Target, Carrier domain-containing protein from Candidatus Kaiserbacteria bacterium: MKSYDEIVSEVKELIALKFNFPLEEIQPSSNISTLAKDSIQLFELLLSFEQYYQMEAAYEDVVQMHTVEDVTKYLAKNKYGVTQ

Starting nanobody, numbered sequentially along the chain: QVQLQESGGGLVQAGGSLRLSCAASGSTSRILYMGWYRQAPGKEREFVAGILRSGIAAYADSVKGRFTISRDNAKNTVYLQMNSLKPEDTAVYYCAVGERSPYGTNGNVNKDPDYWGQGTQVTVSS

Structure prediction before any mutation:
């Protein structure tokens, strides 16, 4: 069972790894598309999330998620059944 | 185990089109990612296009606007429509598949697919 804070930490770590971006500069309010260099990085991040969390995100949900916090809340609700 | 069967390669003149197909068989329920890669002689294998079950796709810059990836989830088949072909597109094209990762690891955070096809030759003459 993962806590909300553990999910936040994992999301930041995946972003830092896939974007080659400093982990300490990523905040819950950070806009993910702004951190990416290109659409391939965004695609790779989405793939990594789906592989790591063993889930499929619907297109309609993906287009609504902009920040680290948005992704965290989505995972918390839809994968782990937890809230902040 | 997943087996991949590619088809559709061949010889075509510059400006022409080809459509590649790749059907996945075997234990296909965990397939998440399907993609196309290519390798020209003496070069490293490079990403061409990839697609998720949702239909979300990405392309290498060198093929954007000319190539279209699509998939039929019911048939576990991925396609690559290749238009406006250039001699620089000459390569062996490989179908590849990625499965969902085991819990608790970031082992699939790089782009290495789990299964690969045998490849199909595409040759674009000037």
């Amino acid at each position: 069972m993962k806590s909300y804070d553990e999910i936040v930490s994992e999301v930041k770590e995946l972003i830092a790894l896939k974007f080659n971006f400093p982990l300490e500069e990523i905040q819950p309010s950070s806009n993910i598309s702004t951190l990416a260099k290109d659409s391939i990085q965004l695609f790779e991040l989405l793939l990594s999330f789906e592989q790591y969390y063993q889930m499929e995100a619907a297109y309609e949900d993906v287009v609504q998620m902009h920040t680290v916090e948005d992704v965290t809340k989505y995972l918390a609700k839809n994968k782990y059944g937890v809230t902040q | 185990q997943v087996q991949l069967q590619e088809s559709g390669g061949g010889l075509v003149q510059a400006g022409g089109s080809l459509r590649l197909s790749c059907a996945a068989s075997g234990s296909t329920s965990r397939i998440l990612y399907m993609g196309w890669y290519r390798q020209a002689p003496g070069k490293e294998r490079e990403f061409v296009a990839g697609i998720l079950r949702s239909g979300i796709a990405a392309y290498a810059d060198s093929v954007k606007g000319r190539f279209t990836i699509s998939r039929d989830n019911a048939k576990n088949t991925v396609y690559l429509q290749m238009n406006s072909l250039k001699p620089e597109d000459t390569a062996v094209y490989y179908c590849a598949v990625g499965e969902r990762s085991p819990y608790g690891t970031n082992g699939n955070v790089n782009k290495d697919p789990d299964y690969w096809g045998q490849g199909t030759q595409v040759t674009v003459s000037s």

All structures and binding outcomes described here are computed predictions, not measurements.

## Variant 1

Y33->W/V109->L alters the binder's CDR1 and CDR3. Y33 rests on target F43 and L47, while V109 meets target L14, L17 and K18. The variant is predicted to gain substantial affinity and becomes the template, the best design so far and the basis for further substitutions.

The pose shifts: W33 retains target L47, and L109 lies against target F43, E44 and L47, with a backbone hydrogen bond to E44. The larger side chains may cover this hydrophobic patch better, although their contributions cannot be separated.

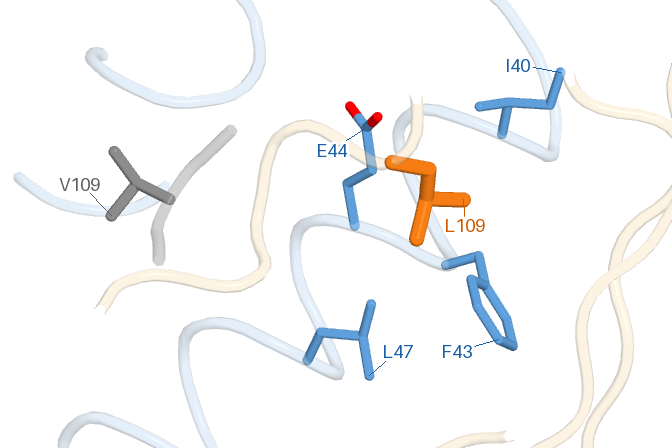
V109->L near target I40, F43, E44 and L47, with the old binder laid onto the new pose (old side chain gray, new orange, target blue). Here and below, any dashes link polar atoms that lie close in one sampled model; some don't hold up in repeat predictions, and the text doesn't count them.

## Variant 2

G50->D/I51->V changes two CDR2 residues that only graze target F43. Versus the template, it is predicted to bind far worse. No reliable pose emerges, so contacts offer no explanation, though a carboxylate beside an aromatic patch could be costly to desolvate.

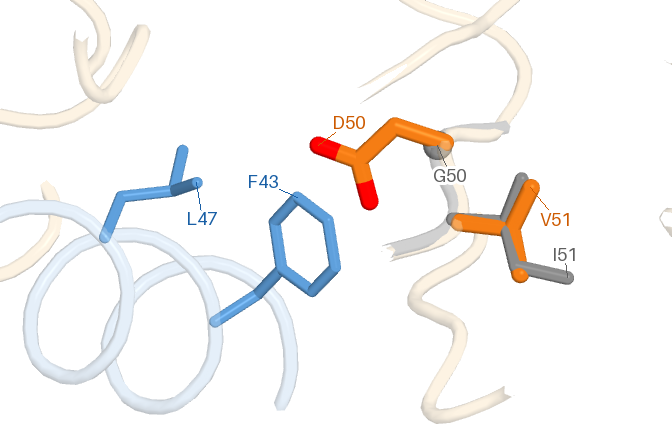
G50->D/I51->V laid onto the template's pose, beside target F43 and L47.

## Variant 3

L32->I/L52->G replaces two binder leucines, of which L32 contacts target L47 and L52 spans target F43, L46 and L47. The pair leaves the modelled hold looser.

Both new residues make only marginal contact, and binder R53 and R100 lose their salt bridges to target E56. Reduced hydrophobic packing plausibly unsettles these neighbors.

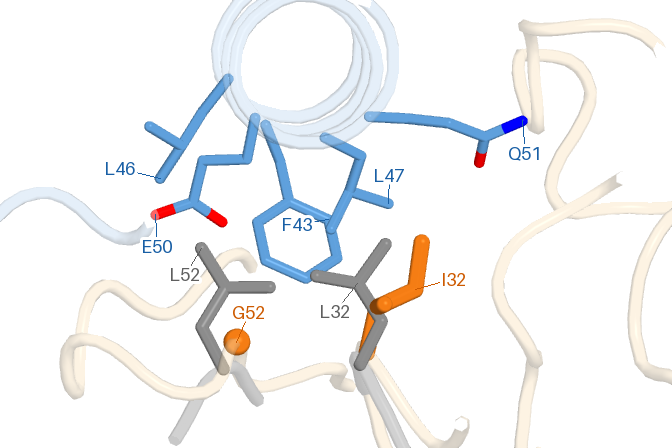
L32->I/L52->G with target F43, L46, L47, E50 and Q51.

## Variant 4

S54->T adds a methyl group to a CDR2 serine that brushes target A57 and Y59. The computed result is a large loss in affinity. The variant cannot be placed with confidence, so a poor fit of the branched side chain in this loop remains conjecture.

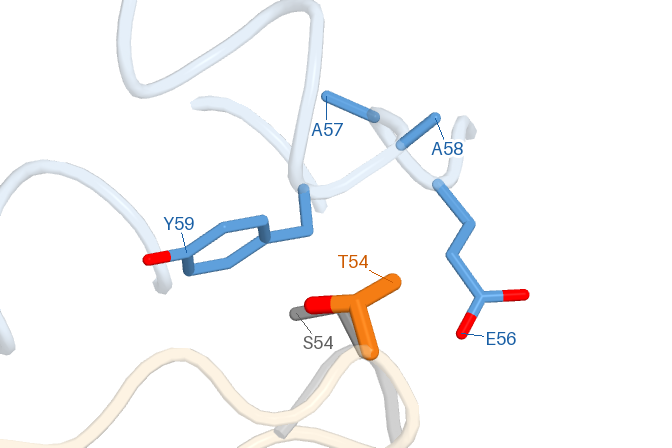
S54->T with target E56, A57, A58 and Y59.

## Variant 5

G107->V adds a side chain to a CDR3 residue whose backbone hydrogen-bonds to target K18. The variant is expected to gain considerable affinity and becomes the template.

V107 keeps that bond, adds a backbone bond to target S48 and nestles against target L47 and S48. Binder L52, I56 and T105 also gain packing against target E50, F43 and Y52, respectively. Valine probably fills vacant space while restraining a flexible loop.

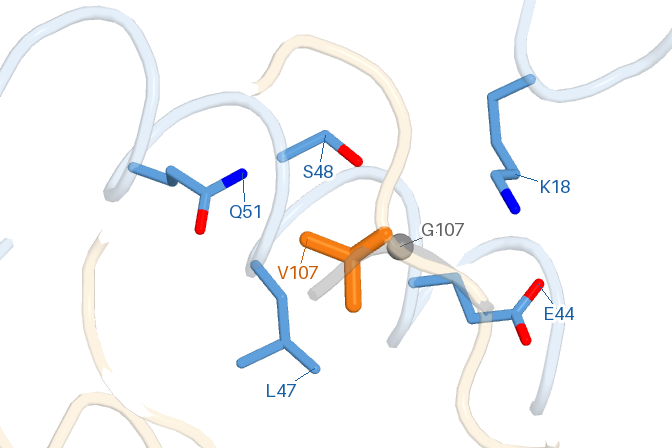
G107->V with target K18, E44, L47, S48 and Q51.

## Variant 6

G104->D/T105->I alters CDR3, where the G104 backbone bonds to target Q51 and T105 sits against target L14 and Y52. Relative to the template, the variant is predicted to bind worse.

The backbone bond persists and I105 additionally reaches target L17, so the contacts do not explain the loss. Aspartate may suit the loop less well than glycine.

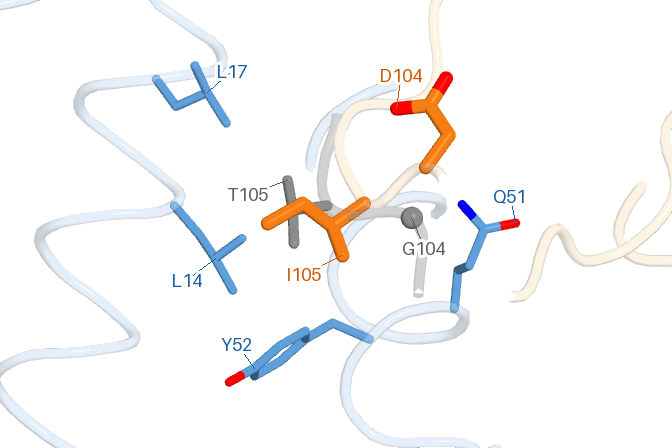
G104->D/T105->I with target L14, L17, Q51 and Y52.

## Variant 7

T105->H puts an imidazole at the binder position touching target L14 and Y52. It leaves the predicted hold about as it was and is not retained. H105 keeps only target Y52, suggesting that packing against L14 is dispensable here.

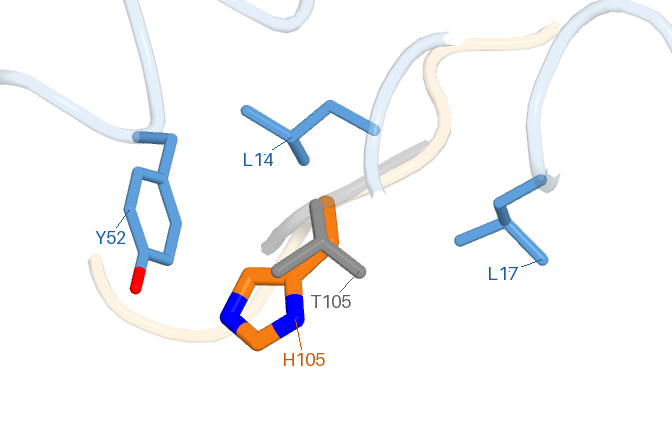
T105->H with target L14, L17 and Y52.

## Variant 8

L52->F enlarges the CDR2 residue lying across target F43, L46, L47 and E50. The modelled outcome is a large loss in affinity.

F52 keeps the same partners, but other contacts rearrange. Some form, including binder W33 with target F43, while binder I56, G104 and N106 lose interactions with target F43, Q51 and K18, respectively. The ring is probably too bulky to fit without displacing both loops.

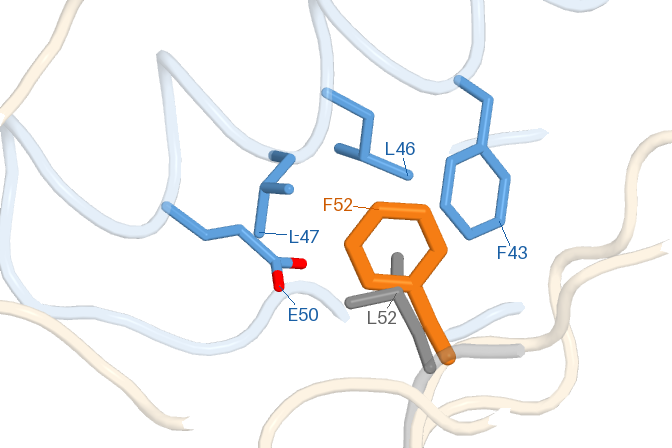
L52->F with target F43, L46, L47 and E50.

## Variant 9

P102->S/L109->V changes binder P102, which has no persistent target contact, and L109, which touches target F43, E44 and L47. The variant is predicted to keep roughly the affinity of the template, which stays in place.

S102 skims target Q54. V109 gives up target L47 but retains F43 and the backbone bond to E44, which apparently suffice.

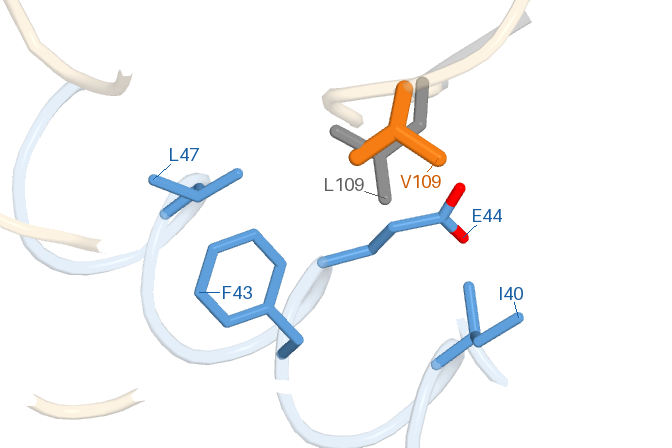
L109->V with target I40, F43, E44 and L47.

## Variant 10

S101->D introduces a charge where the CDR3 backbone hydrogen-bonds to target Q51. Versus the template, it is expected to bind about equally well and is not adopted.

D101 keeps the bond and adds packing against Q51, while binder P102 meets target Q54. A backbone interaction may depend little on the side chain.

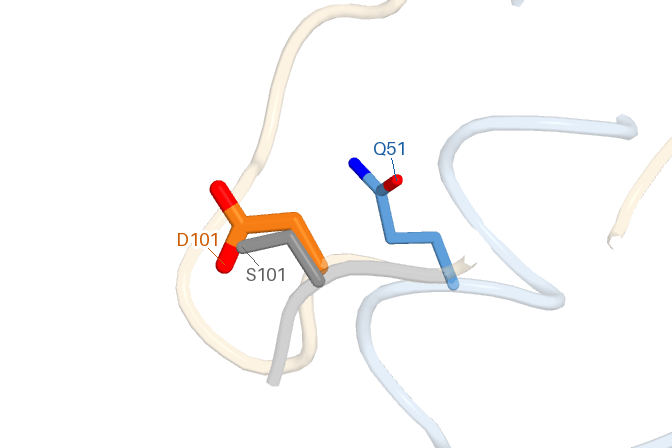
S101->D with target Q51.

## Variant 11

L52->V/L109->V shortens two binder leucines. L52 touches target F43, L46, L47 and E50, and L109 touches target F43, E44 and L47. The pair leaves the predicted hold tighter, and this variant becomes the template.

V52 packs against target F43 alone, V109 retains target F43 and E44, and binder S54 gains target A58. A compact residue at 52 may let CDR2 settle more favorably. The neutral result of variant 9, which also contains L109->V, points toward position 52, but neither substitution is tested alone.

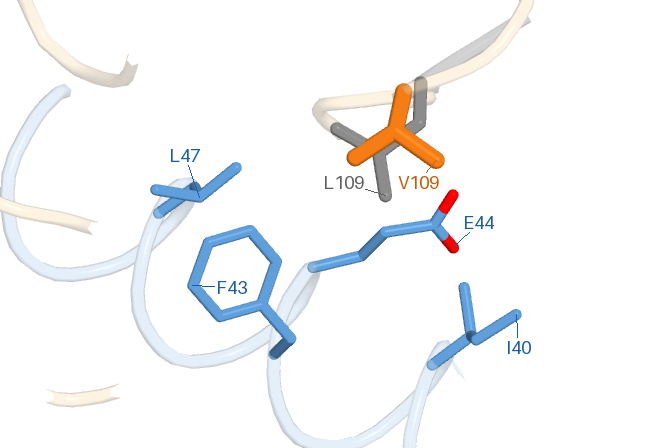
L109->V beside target I40, F43, E44 and L47.

## Variant 12

G50->M/Y59->L changes two lightly engaged CDR2 residues, G50 near target F43 and Y59 near target S39 and I40. The calculation gives a large loss in affinity.

M50 reaches target F43, while L59 has no lasting contact. Binder S54 loses target A58 and Y59, and binder R100 loses its salt bridge to target E56. Together with variant 2, this suggests little room at position 50, although both variants carry a second substitution.

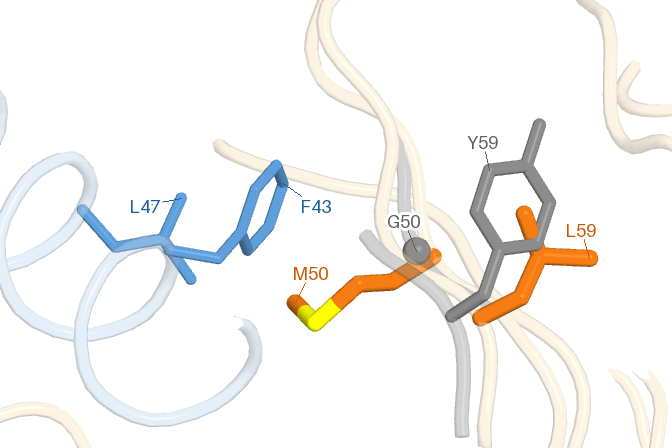
G50->M/Y59->L with target F43 and L47.

## Variant 13

E99->K/T105->M reverses the charge of binder E99, at the fringe of target Q51, and lengthens T105, which contacts target L14 and Y52. The variant is expected to retain about the template's affinity and is set aside. Contacts are unchanged, consistent with a peripheral position 99 and a permissive position 105.

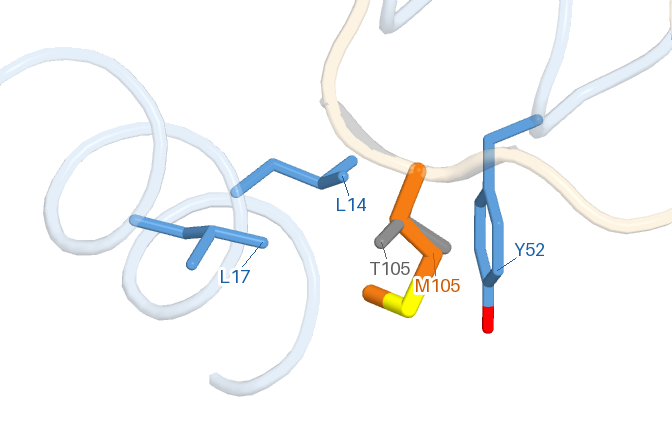
T105->M with target L14, L17 and Y52.

## Variant 14

N106->L replaces a CDR3 asparagine that lies against target L17 and K18 and hydrogen-bonds to the latter. It is predicted to bind about as well as the template, which is kept.

L106 preserves the packing without the hydrogen bond, and the backbone bond to target Q51 passes from binder G104 to T105. Added nonpolar surface may offset the lost polar interaction.

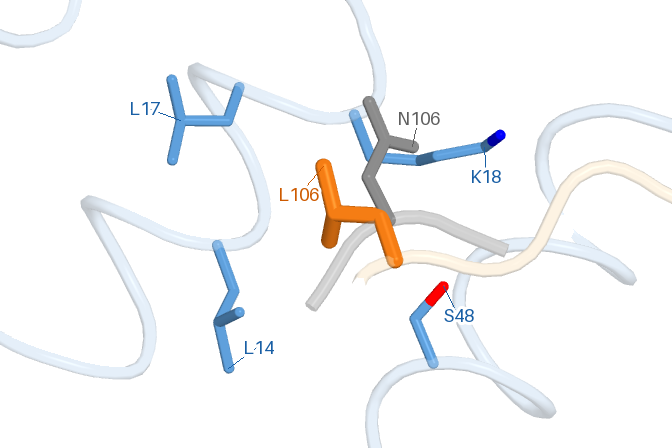
N106->L with target L14, L17, K18 and S48.

## Variant 15

N106->Q/V109->K alters binder N106, on target L17 and K18, and V109, on target F43 and E44. The pair leaves the modelled hold much looser.

Q106 disengages, K109 merely grazes target K18, and binder R100 and G104 lose hydrogen bonds to target E50 and Q51. A lysine facing the hydrophobic surface around F43 could dislodge CDR3, though the longer glutamine may contribute.

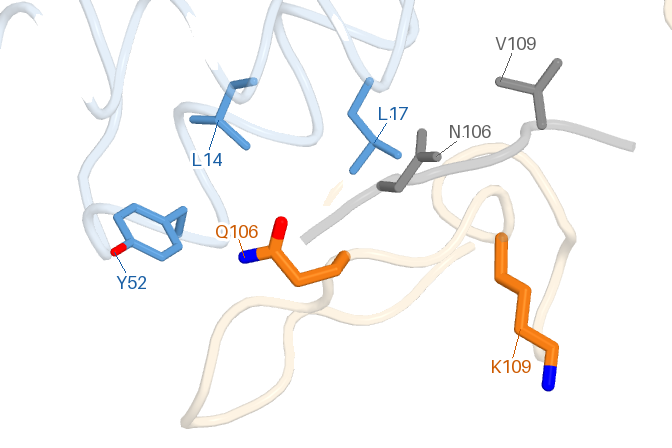
N106->Q/V109->K near target L14, L17 and Y52, with the old binder laid onto the new pose.

## Variant 16

S54->N/E99->I changes binder S54, now resting on target A58 and Y59, and E99, in faint contact with target Q51. The prediction is essentially no change in affinity, and the template stands.

N54 keeps the packing and bonds to the backbone of target A57, while I99 remains peripheral. The new bond may only repay the cost of desolvating the amide.

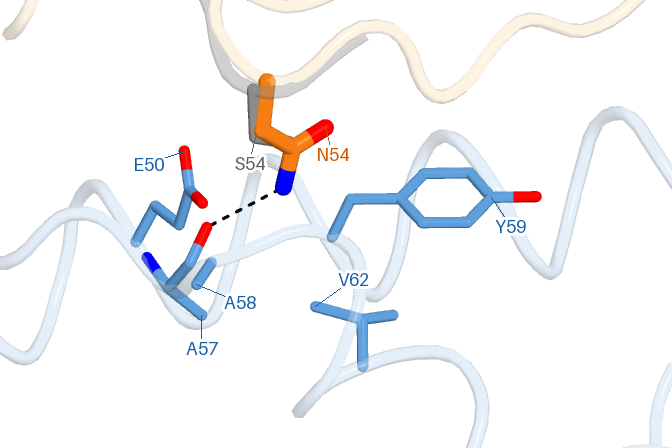
S54->N with target E50, A57, A58, Y59 and V62.

## Variant 17

R100->Y replaces a CDR3 arginine that forms a salt bridge with target E56 and bonds to the backbone of target E50. The variant is predicted to keep about the same affinity and is not carried forward.

Y100 lies against target E50 and Q51 and bonds to the backbone of target M55, while binder R30 gains a hydrogen bond to target Q54. These contacts plausibly compensate for the salt bridge.

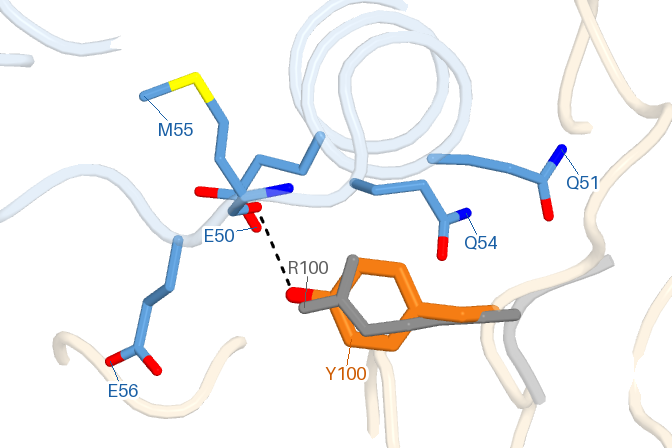
R100->Y with target E50, Q51, Q54, M55 and E56.

## Final design and target preferences

The best design is variant 11, which carries Y33->W/L52->V/G107->V, with position 109 restored to valine. Its interface is modelled with confidence, and it is predicted to bind far better than the starting nanobody.

Final sequence: QVQLQESGGGLVQAGGSLRLSCAASGSTSRILWMGWYRQAPGKEREFVAGIVRSGIAAYADSVKGRFTISRDNAKNTVYLQMNSLKPEDTAVYYCAVGERSPYGTNVNVNKDPDYWGQGTQVTVSS

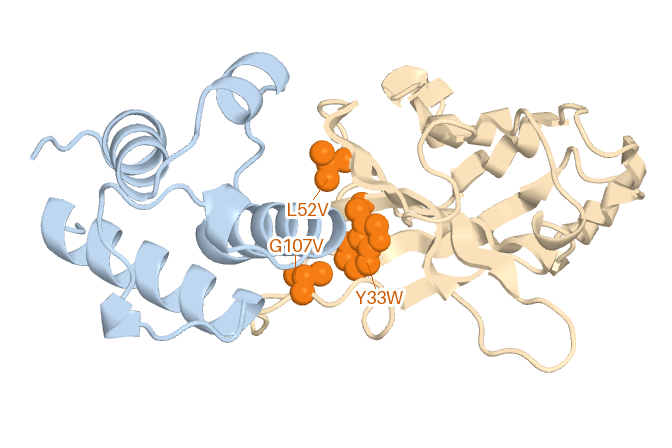
The final complex, with the target pale blue, the binder pale orange and side chains that differ from the start as orange spheres.

The predictions favor hydrophobic coverage of the target helix bearing F43, L46 and L47, supplied by binder L32, W33, V52, I56, A58, V107 and V109. Valine at 107 is the clearest individual gain. Position 52 appears to prefer a compact aliphatic side chain, and 109 accepts valine or leucine.

Around this core, the CDR3 backbone hydrogen-bonds to target K18, E44, S48 and Q51, and binder R53 and R100 pair with target E56, although tyrosine serves comparably at 100. Binder positions 99, 101, 105 and 106 tolerate some change without predicted benefit, as does 54 with asparagine.

The predictions disfavor phenylalanine at binder position 52 and threonine at 54. On the weaker evidence of paired substitutions, they also favor keeping the glycines at 50 and 104, and avoiding glycine at 52 and lysine at 109.